# A nanobody on the helix and loop of an immunity protein 35 domain

## The surface beneath the binder

The surface covered by the binder has two parts: one face of a target helix, where nonpolar side chains sit among glutamines and charged residues, and a nearby loop that offers a positive charge, a negative charge and exposed backbone. The target is an Immunity protein 35 domain-containing protein from Gammaproteobacteria, and the binder is a nanobody. Structures and outcomes alike are computed by a prediction model, not measured, and real binding may differ.

Target sequence: MNISQARDLVNQYLQVEEKKVNEFGCALPNYVNPNIKLVIDEKHTKTHDFGWVFYFNDKKFIETNNWEYALGGNAPIIVDKARTDLIHTGTAHPIEYYVNNYLKNGDPFKE

Starting nanobody: EVQLVESGGGVVQPGGSLRLSCVASRIGYRLDFIAWYRQTPGNQRDWLATILLLGTTYYADSVKGRFTVSRDNAKNTVYLQMNSLRPEDTALYYCRDIVTGYWGQGTLVTVSS

In silico complex, binder last:
Amino acid sequence: MNISQARDLVNQYLQVEEKKVNEFGCALPNYVNPNIKLVIDEKHTKTHDFGWVFYFNDKKFIETNNWEYALGGNAPIIVDKARTDLIHTGTAHPIEYYVNNYLKNGDPFKE
Amino acid sequence: EVQLVESGGGVVQPGGSLRLSCVASRIGYRLDFIAWYRQTPGNQRDWLATILLLGTTYYADSVKGRFTVSRDNAKNTVYLQMNSLRPEDTALYYCRDIVTGYWGQGTLVTVSS
Repeated sequence: MNISQARDLVNQYLQVEEKKVNEFGCALPNYVNPNIKLVIDEKHTKTHDFGWVFYFNDKKFIETNNWEYALGGNAPIIVDKARTDLIHTGTAHPIEYYVNNYLKNGDPFKE
Repeated sequence: EVQLVESGGGVVQPGGSLRLSCVASRIGYRLDFIAWYRQTPGNQRDWLATILLLGTTYYADSVKGRFTVSRDNAKNTVYLQMNSLRPEDTALYYCRDIVTGYWGQGTLVTVSS
């Protein structure tokens, strides 16, 4: 798998996630950020020997740096180029914690 | 709780064809990001093919042109069509949801004269 294919995998996954975020938000009174569009933060993509770490947020935040649009809790996504896997991480630790766990144990959450 | 279920494995002669199926045990579980893998004894599972949400497909070089992954949304089923089978294609075949990490139990394919 190359980076273009990995980016396509993540972008298609983000289409599912943005639909969930928009549907949940629409159920709340006073929803203030309709039509969230999740995009990869290309400037922060990290390359490793095993694959990539992709960051993402709302398109309006990525384009404007206006913190009113910033989504919280967006755990980075690991893609392993050999396995064609989309691997979830968390937000409680720096990304290196999850990457090191993945490389050692095959699981970002297993120390 | 979700389990993926493969079927369609069996014994076939070299040059033959098989179609494998992957379904989910839970009603309403979507098969939007599915990959096929195979495993021979003593080896890691090898990636073969992937189908994504929008129908985009990717293939390992070893099976490109012989295997085709597809999805029937009406039946909520992902298929692996295997043509021009060779003895080295003998393996356990697995489907996996590459977003959630769920695996199937595997279906055995034996290519033998």

Residues are numbered sequentially along each chain, not by an antibody scheme. On the target, the helix contributes Q5, D8, L9, Q12, Y13 and V16, and the loop R83, T84, D85, L86 and H88. On the binder, F33 of CDR1 and L52, L53 and L54 of CDR2 lie on the helix, and Y58 reaches its Q5 and D8. R96 of CDR3 forms a salt bridge with D85, while I98 and V99 lie between helix and loop. Each step below is compared with the baseline, the best design so far.

## CDR2 and CDR1 along the helix

The first step is L52Y. In the baseline, L52 sits in CDR2 against the target's D8, L9 and Q12. Relative to the baseline, L52Y is predicted to make the interaction with the target much weaker, and the baseline stands. The model finds no dependable placement for Y52. A likely reason is size: the tyrosine ring is bulkier than the leucine it replaces.

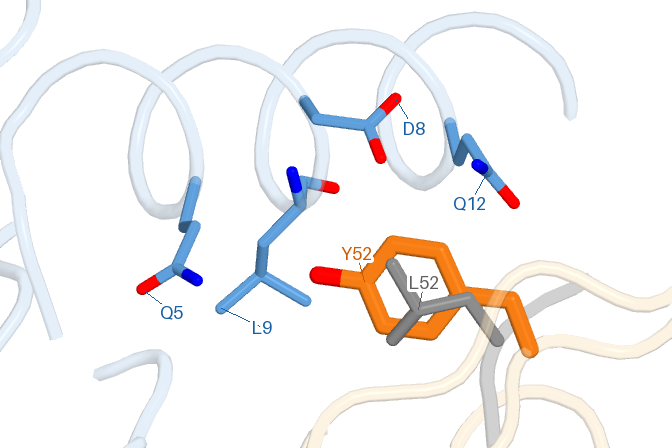
Close-up of L52Y laid onto the earlier design's pose, with the old side chain in gray, the new one in orange and target residues Q5, D8, L9 and Q12 in blue. These views use one predicted model apiece and draw its polar contacts as dashes; the text follows the consensus of the predictions, so the two can differ.

The next step combines L52A with L54I. L52 has the contacts just described; L54, also in CDR2, touches the target's Q12 and hydrogen bonds to it through its own backbone. Due to the pair, the predicted interaction is badly undermined, and the baseline is kept. Neither new residue is placed with confidence. Alanine probably gives up much of leucine's nonpolar contact, though the two substitutions cannot be separated.

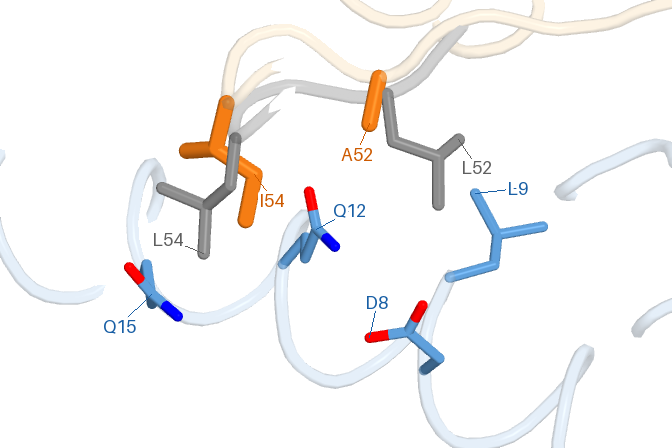
Close-up of L52A and L54I laid onto the earlier design's pose, with target residues D8, L9, Q12 and Q15.

F33R and L54G come together in the following step. F33, in CDR1, lies on the target's L9, Q12, Y13 and V16, and L54 is again at Q12. Against the target, the F33R/L54G variant is predicted to perform far worse than the baseline, which remains in place. No trustworthy arrangement emerges for either residue. A charged arginine is probably a poor replacement for a ring resting partly on nonpolar L9 and V16, but the glycine may share the blame.

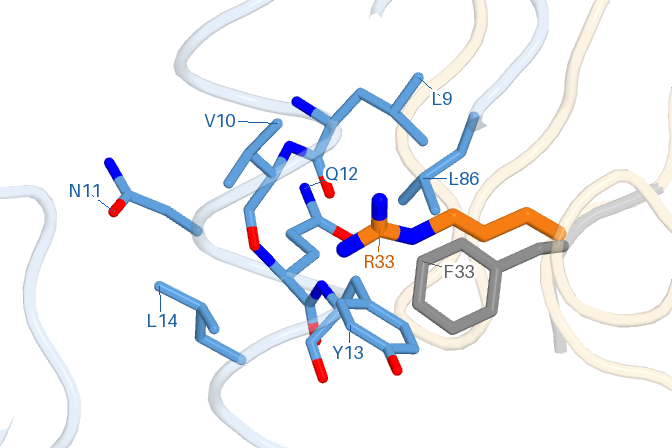
Close-up of F33R laid onto the earlier design's pose, with target residues L9, V10, N11, Q12, Y13, L14 and L86.

Y58F alters the far end of CDR2, where Y58 lies against the target's Q5 and hydrogen bonds to D8. Predicted binding by the Y58F variant surpasses that of the baseline, and F58 is carried forward. The ring stays on Q5 and gains M1, while the hydrogen bond to D8 disappears. The added nonpolar contact with M1 may outweigh the lost polar one.

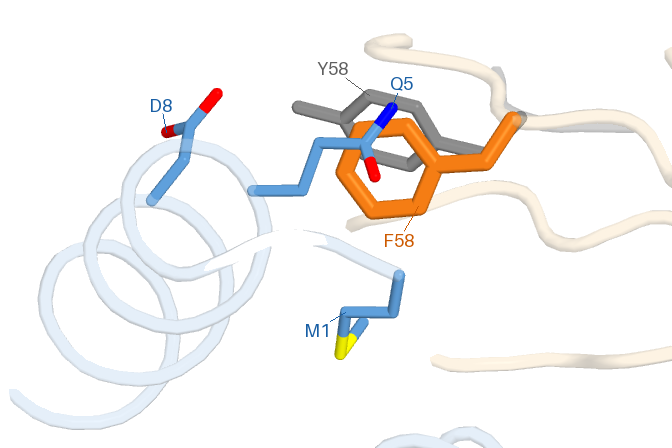
Close-up of Y58F, with target residues M1, Q5 and D8.

## CDR3, the far end of CDR2 and the edge of CDR1

The new baseline next receives L54N and V99Y. L54 keeps its backbone hydrogen bond and side-chain contact at the target's Q12; V99, in CDR3, rests on Y13 of the helix. Relative to the baseline, the pair is predicted to make the interaction much weaker, so neither substitution is retained. The model gives no settled position for N54 or Y99. The tyrosine may be too large for the place valine occupies, but asparagine changes at the same time.

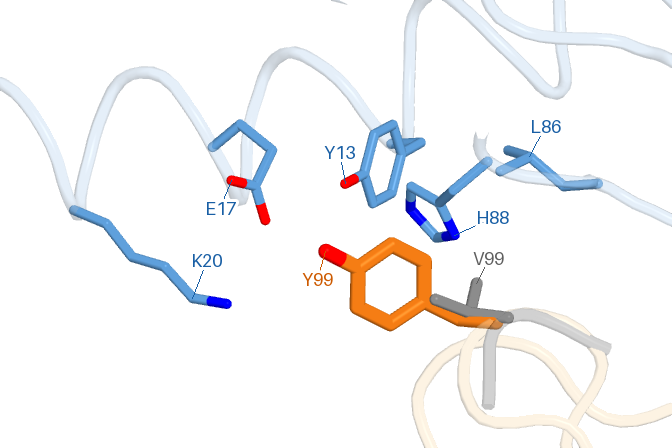
Close-up of V99Y laid onto the earlier design's pose, with target residues Y13, E17, K20, L86 and H88.

T50S and F58N follow, both in CDR2. T50 touches T84 of the target loop, and F58 lies on M1 and Q5. Due to these substitutions, the predicted interaction is severely undermined, and the baseline is unchanged. Neither residue can be located reliably. Asparagine is smaller and more polar than phenylalanine, which probably costs contact with M1, although the effect of T50S is not isolated.

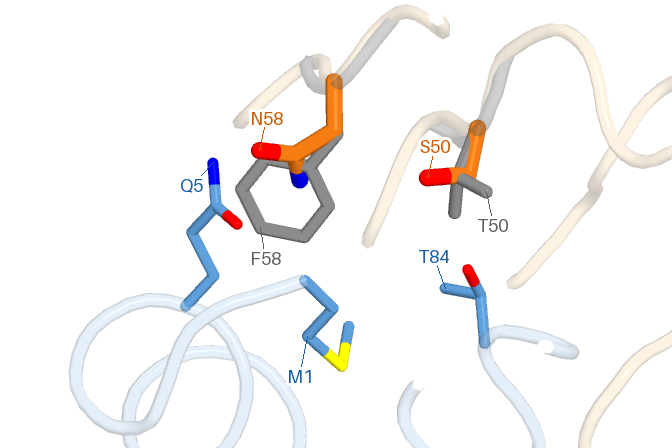
Close-up of T50S and F58N laid onto the earlier design's pose, with target residues M1, Q5 and T84.

D32H is made alone, in CDR1. D32 has no steady contact with the target in the baseline. Against the target, the D32H variant is nevertheless predicted to perform far worse than the baseline, which stays as it is. H32 has no reliable placement, and the known contacts do not explain so large a loss.

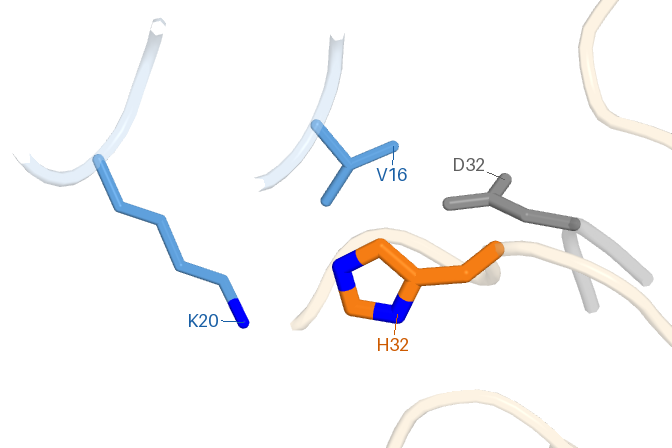
Close-up of D32H, with target residues V16 and K20.

## The CDR2 tip at Q12

L52P and L54G are introduced together. In the current baseline, L52 touches the target's L9 and Q12, and L54 is held at Q12 by side-chain contact and a backbone hydrogen bond. Predicted binding by the L52P/L54G variant trails that of the baseline by a wide margin, and both leucines are kept. The model offers no firm position for P52 or G54. Both substitutions remove leucine side chains, so lost nonpolar contact is a plausible cause.

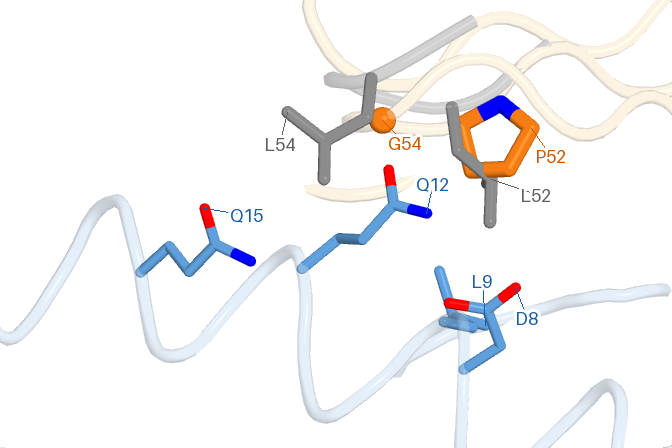
Close-up of L52P and L54G laid onto the earlier design's pose, with target residues D8, L9, Q12 and Q15.

L54F tests the tip of CDR2 by itself, with L54 still at the target's Q12. Relative to the baseline, L54F is predicted to make the interaction weaker, and L54 stays. F54 retains the contact and backbone hydrogen bond at Q12 and also touches Q15. The contact list therefore does not account for the loss; the larger aromatic ring may simply fit less comfortably.

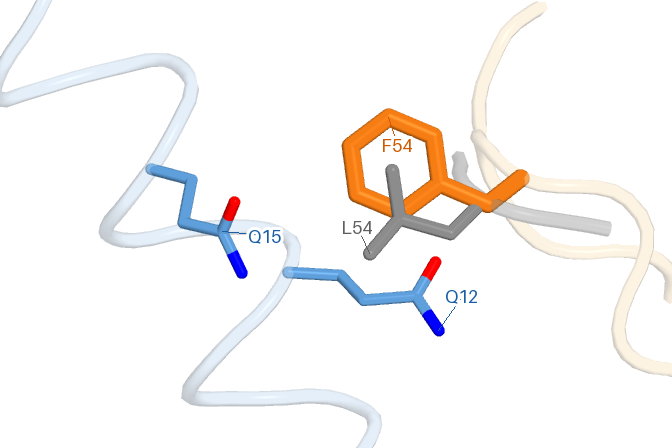
Close-up of L54F, with target residues Q12 and Q15.

F33G is then joined by L54V. F33 covers the target's L9, Q12, Y13 and V16, and L54 remains at Q12. Due to the pair, the predicted interaction is heavily undermined, and the baseline holds. Neither new residue settles into a credible position. Glycine has no side chain to replace the phenylalanine ring, a likely source of the loss, though valine's part is unknown.

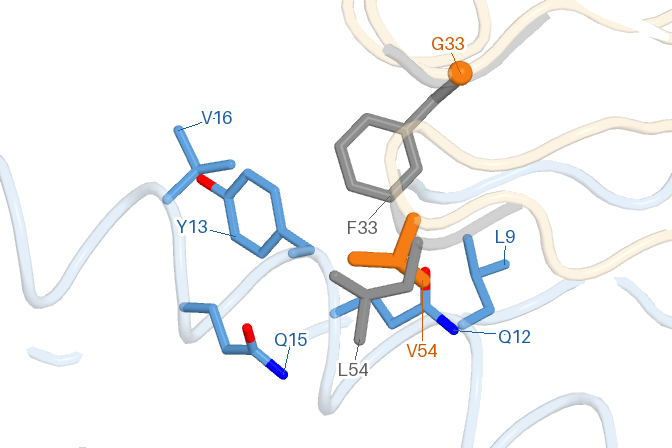
Close-up of F33G and L54V laid onto the earlier design's pose, with target residues L9, Q12, Y13, Q15 and V16.

L54K and T56D bring charge to the same loop. L54 has its usual contacts with the target's Q12, to which the side chain of T56 also hydrogen bonds. Against the target, the L54K/T56D variant is predicted to perform far worse than the baseline, which is retained. No dependable position is found for K54 or D56. The aspartate may be unwelcome near the target's D8, since both carry negative charge, but the lysine changes too.

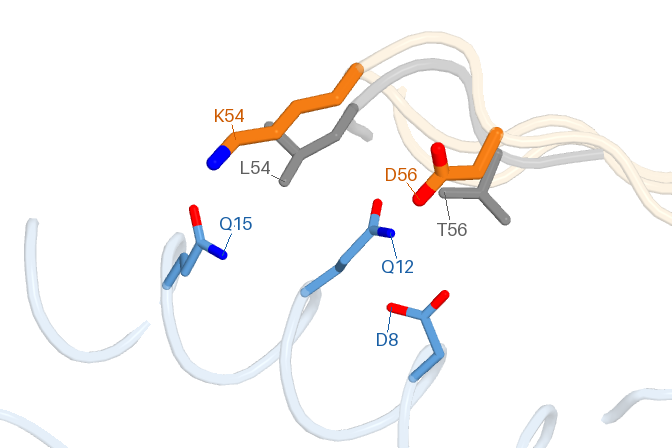
Close-up of L54K and T56D laid onto the earlier design's pose, with target residues D8, Q12 and Q15.

## CDR3 at D85

R96F concerns the charged contact with the loop: R96 of CDR3 forms a salt bridge with the target's D85. Predicted binding by the R96F variant falls far short of the baseline, and R96 stays. F96 is not placed with confidence. Phenylalanine is uncharged and cannot form that salt bridge, which is the most likely reason.

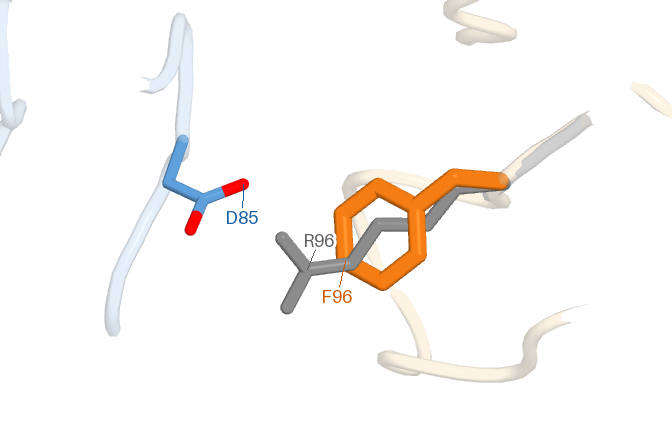
Close-up of R96F laid onto the earlier design's pose, with target residue D85.

## CDR1 between helix and loop

F33M and A35S are made together in CDR1. F33 touches the target's L9, Q12, Y13 and V16, whereas A35 has no steady target contact. Relative to the baseline, the pair is predicted to make the interaction much stronger, and both substitutions are carried forward. M33 keeps Q12 and Y13 but no longer L9 or V16, and the side chain of S35 hydrogen bonds to the backbone of T84. Elsewhere, D32 now touches V16, W47 gains R83, and Y37 hydrogen bonds to D85 instead of the backbone of R83; T56 loses its hydrogen bond to Q12, and F58 its contact with M1. The gain may reflect flexible methionine fitting the helix, the new polar contact at T84, or both.

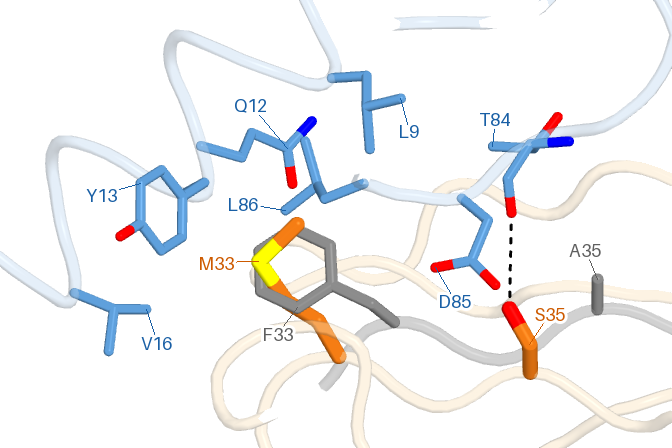
Close-up of F33M and A35S, with target residues L9, Q12, Y13, V16, T84, D85 and L86.

S35A is next paired with I98L. S35 makes the hydrogen bond to the backbone of T84; I98, in CDR3, touches the target's D85 and L86, and its backbone hydrogen bonds to H88. Due to the pair, the predicted interaction is essentially undisturbed, and the baseline is kept. A35 only grazes T84, while L98 reproduces every contact of I98. Leucine and isoleucine are similar in size and nonpolar character, which probably explains the easy exchange. The serine's hydrogen bond may add little, unless I98L offsets its loss.

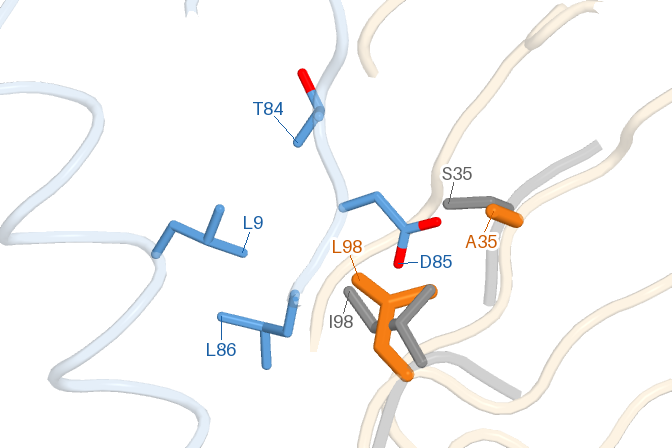
Close-up of S35A and I98L, with target residues L9, T84, D85 and L86.

M33N returns to the helix side of CDR1, where M33 touches the target's Q12 and Y13. Against the target, the M33N variant is predicted to perform far worse than the baseline, and M33 remains. The model cannot place N33 reliably. Asparagine is shorter and more polar than methionine, so it probably covers the helix less well.

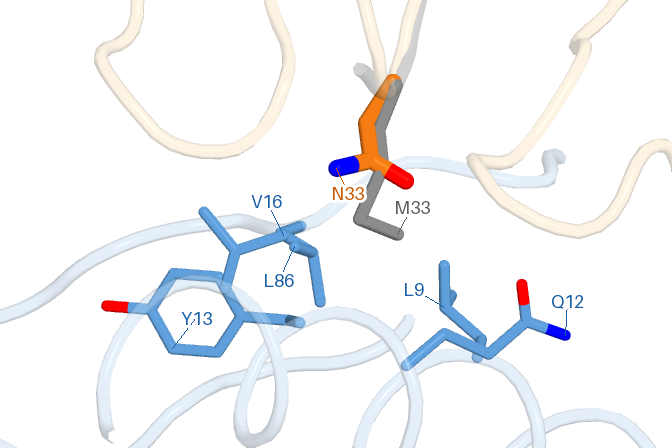
Close-up of M33N laid onto the earlier design's pose, with target residues L9, Q12, Y13, V16 and L86.

S35A appears again, now with L52F. S35 is bonded to the backbone of T84, and L52 lies on the target's L9 and Q12. Predicted binding by the S35A/L52F variant trails far behind that of the baseline, which is unchanged. The binder adopts a different pose: F52 meets E17, K20, V21 and F24, and A35 has no steady contact. Phenylalanine may be too bulky for the original place of L52, though S35A is not excluded as a contributor.

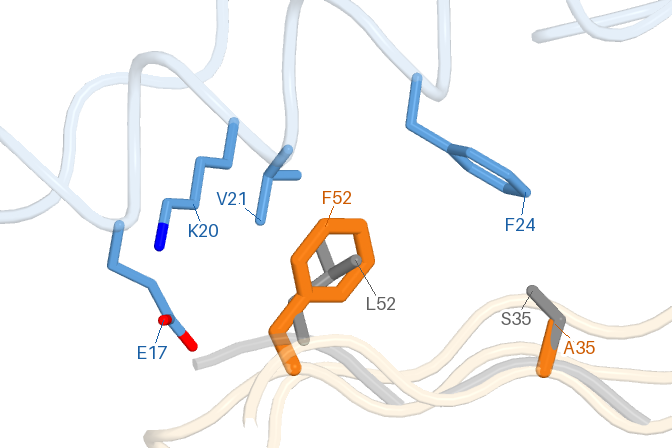
Close-up of L52F and S35A, with the old binder laid onto the new pose and target residues E17, K20, V21 and F24.

S35Q and V99Y are combined in the next step. S35 has its bond to T84, and V99 touches the target's Y13 and V16 while its backbone hydrogen bonds to H88. Relative to the baseline, the pair is predicted to make the interaction much weaker, and both original residues stay. Neither Q35 nor Y99 has a trustworthy position. Both replacements are larger than the residues they displace, so crowding is plausible, but the two effects cannot be told apart.

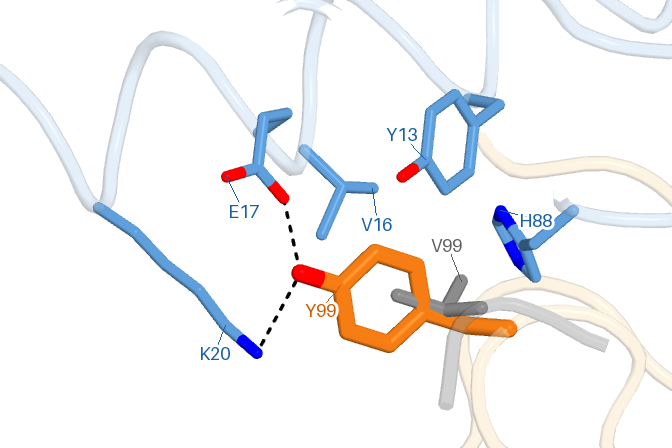
Close-up of V99Y, with target residues Y13, V16, E17, K20 and H88.

The best design overall therefore carries Y58F, F33M and A35S, and its interaction is predicted to be much stronger than that of the starting nanobody.

Final nanobody: EVQLVESGGGVVQPGGSLRLSCVASRIGYRLDMISWYRQTPGNQRDWLATILLLGTTFYADSVKGRFTVSRDNAKNTVYLQMNSLRPEDTALYYCRDIVTGYWGQGTLVTVSS

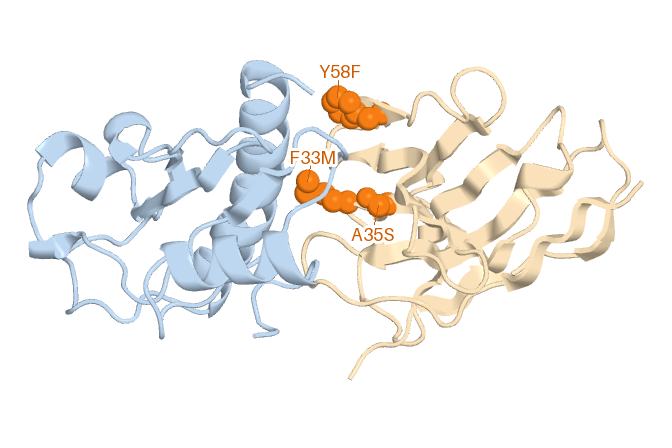
The whole final complex, with the target in pale blue, the binder in pale orange and the side chains that differ from the start as orange spheres.

## What this target wants from a binder

The predictions favor a nonpolar CDR1 and CDR2 surface against the helix around L9, Q12, Y13 and V16. Position 52 favors leucine: tyrosine alone is strongly disfavored, and alanine, proline and phenylalanine fail in combinations. Position 54 also favors leucine; phenylalanine alone is worse, while the other replacements are tested only in pairs. At position 33, methionine is the best choice seen, though it arrives with A35S, and asparagine alone is strongly disfavored. Position 58 favors phenylalanine over tyrosine.

At the loop, the predictions favor a positive charge at position 96 to meet D85, and a medium-sized nonpolar residue at 98. Valine is the safer choice at 99, since tyrosine fails there twice, each time with a partner. Serine at 35 can reach T84, but its separate value is unsettled. D32 is best left alone, even though its importance is not fully explained. Above all, the predictions advise against polar or oversized side chains where the binder meets the helix, and against giving up the charge that faces D85.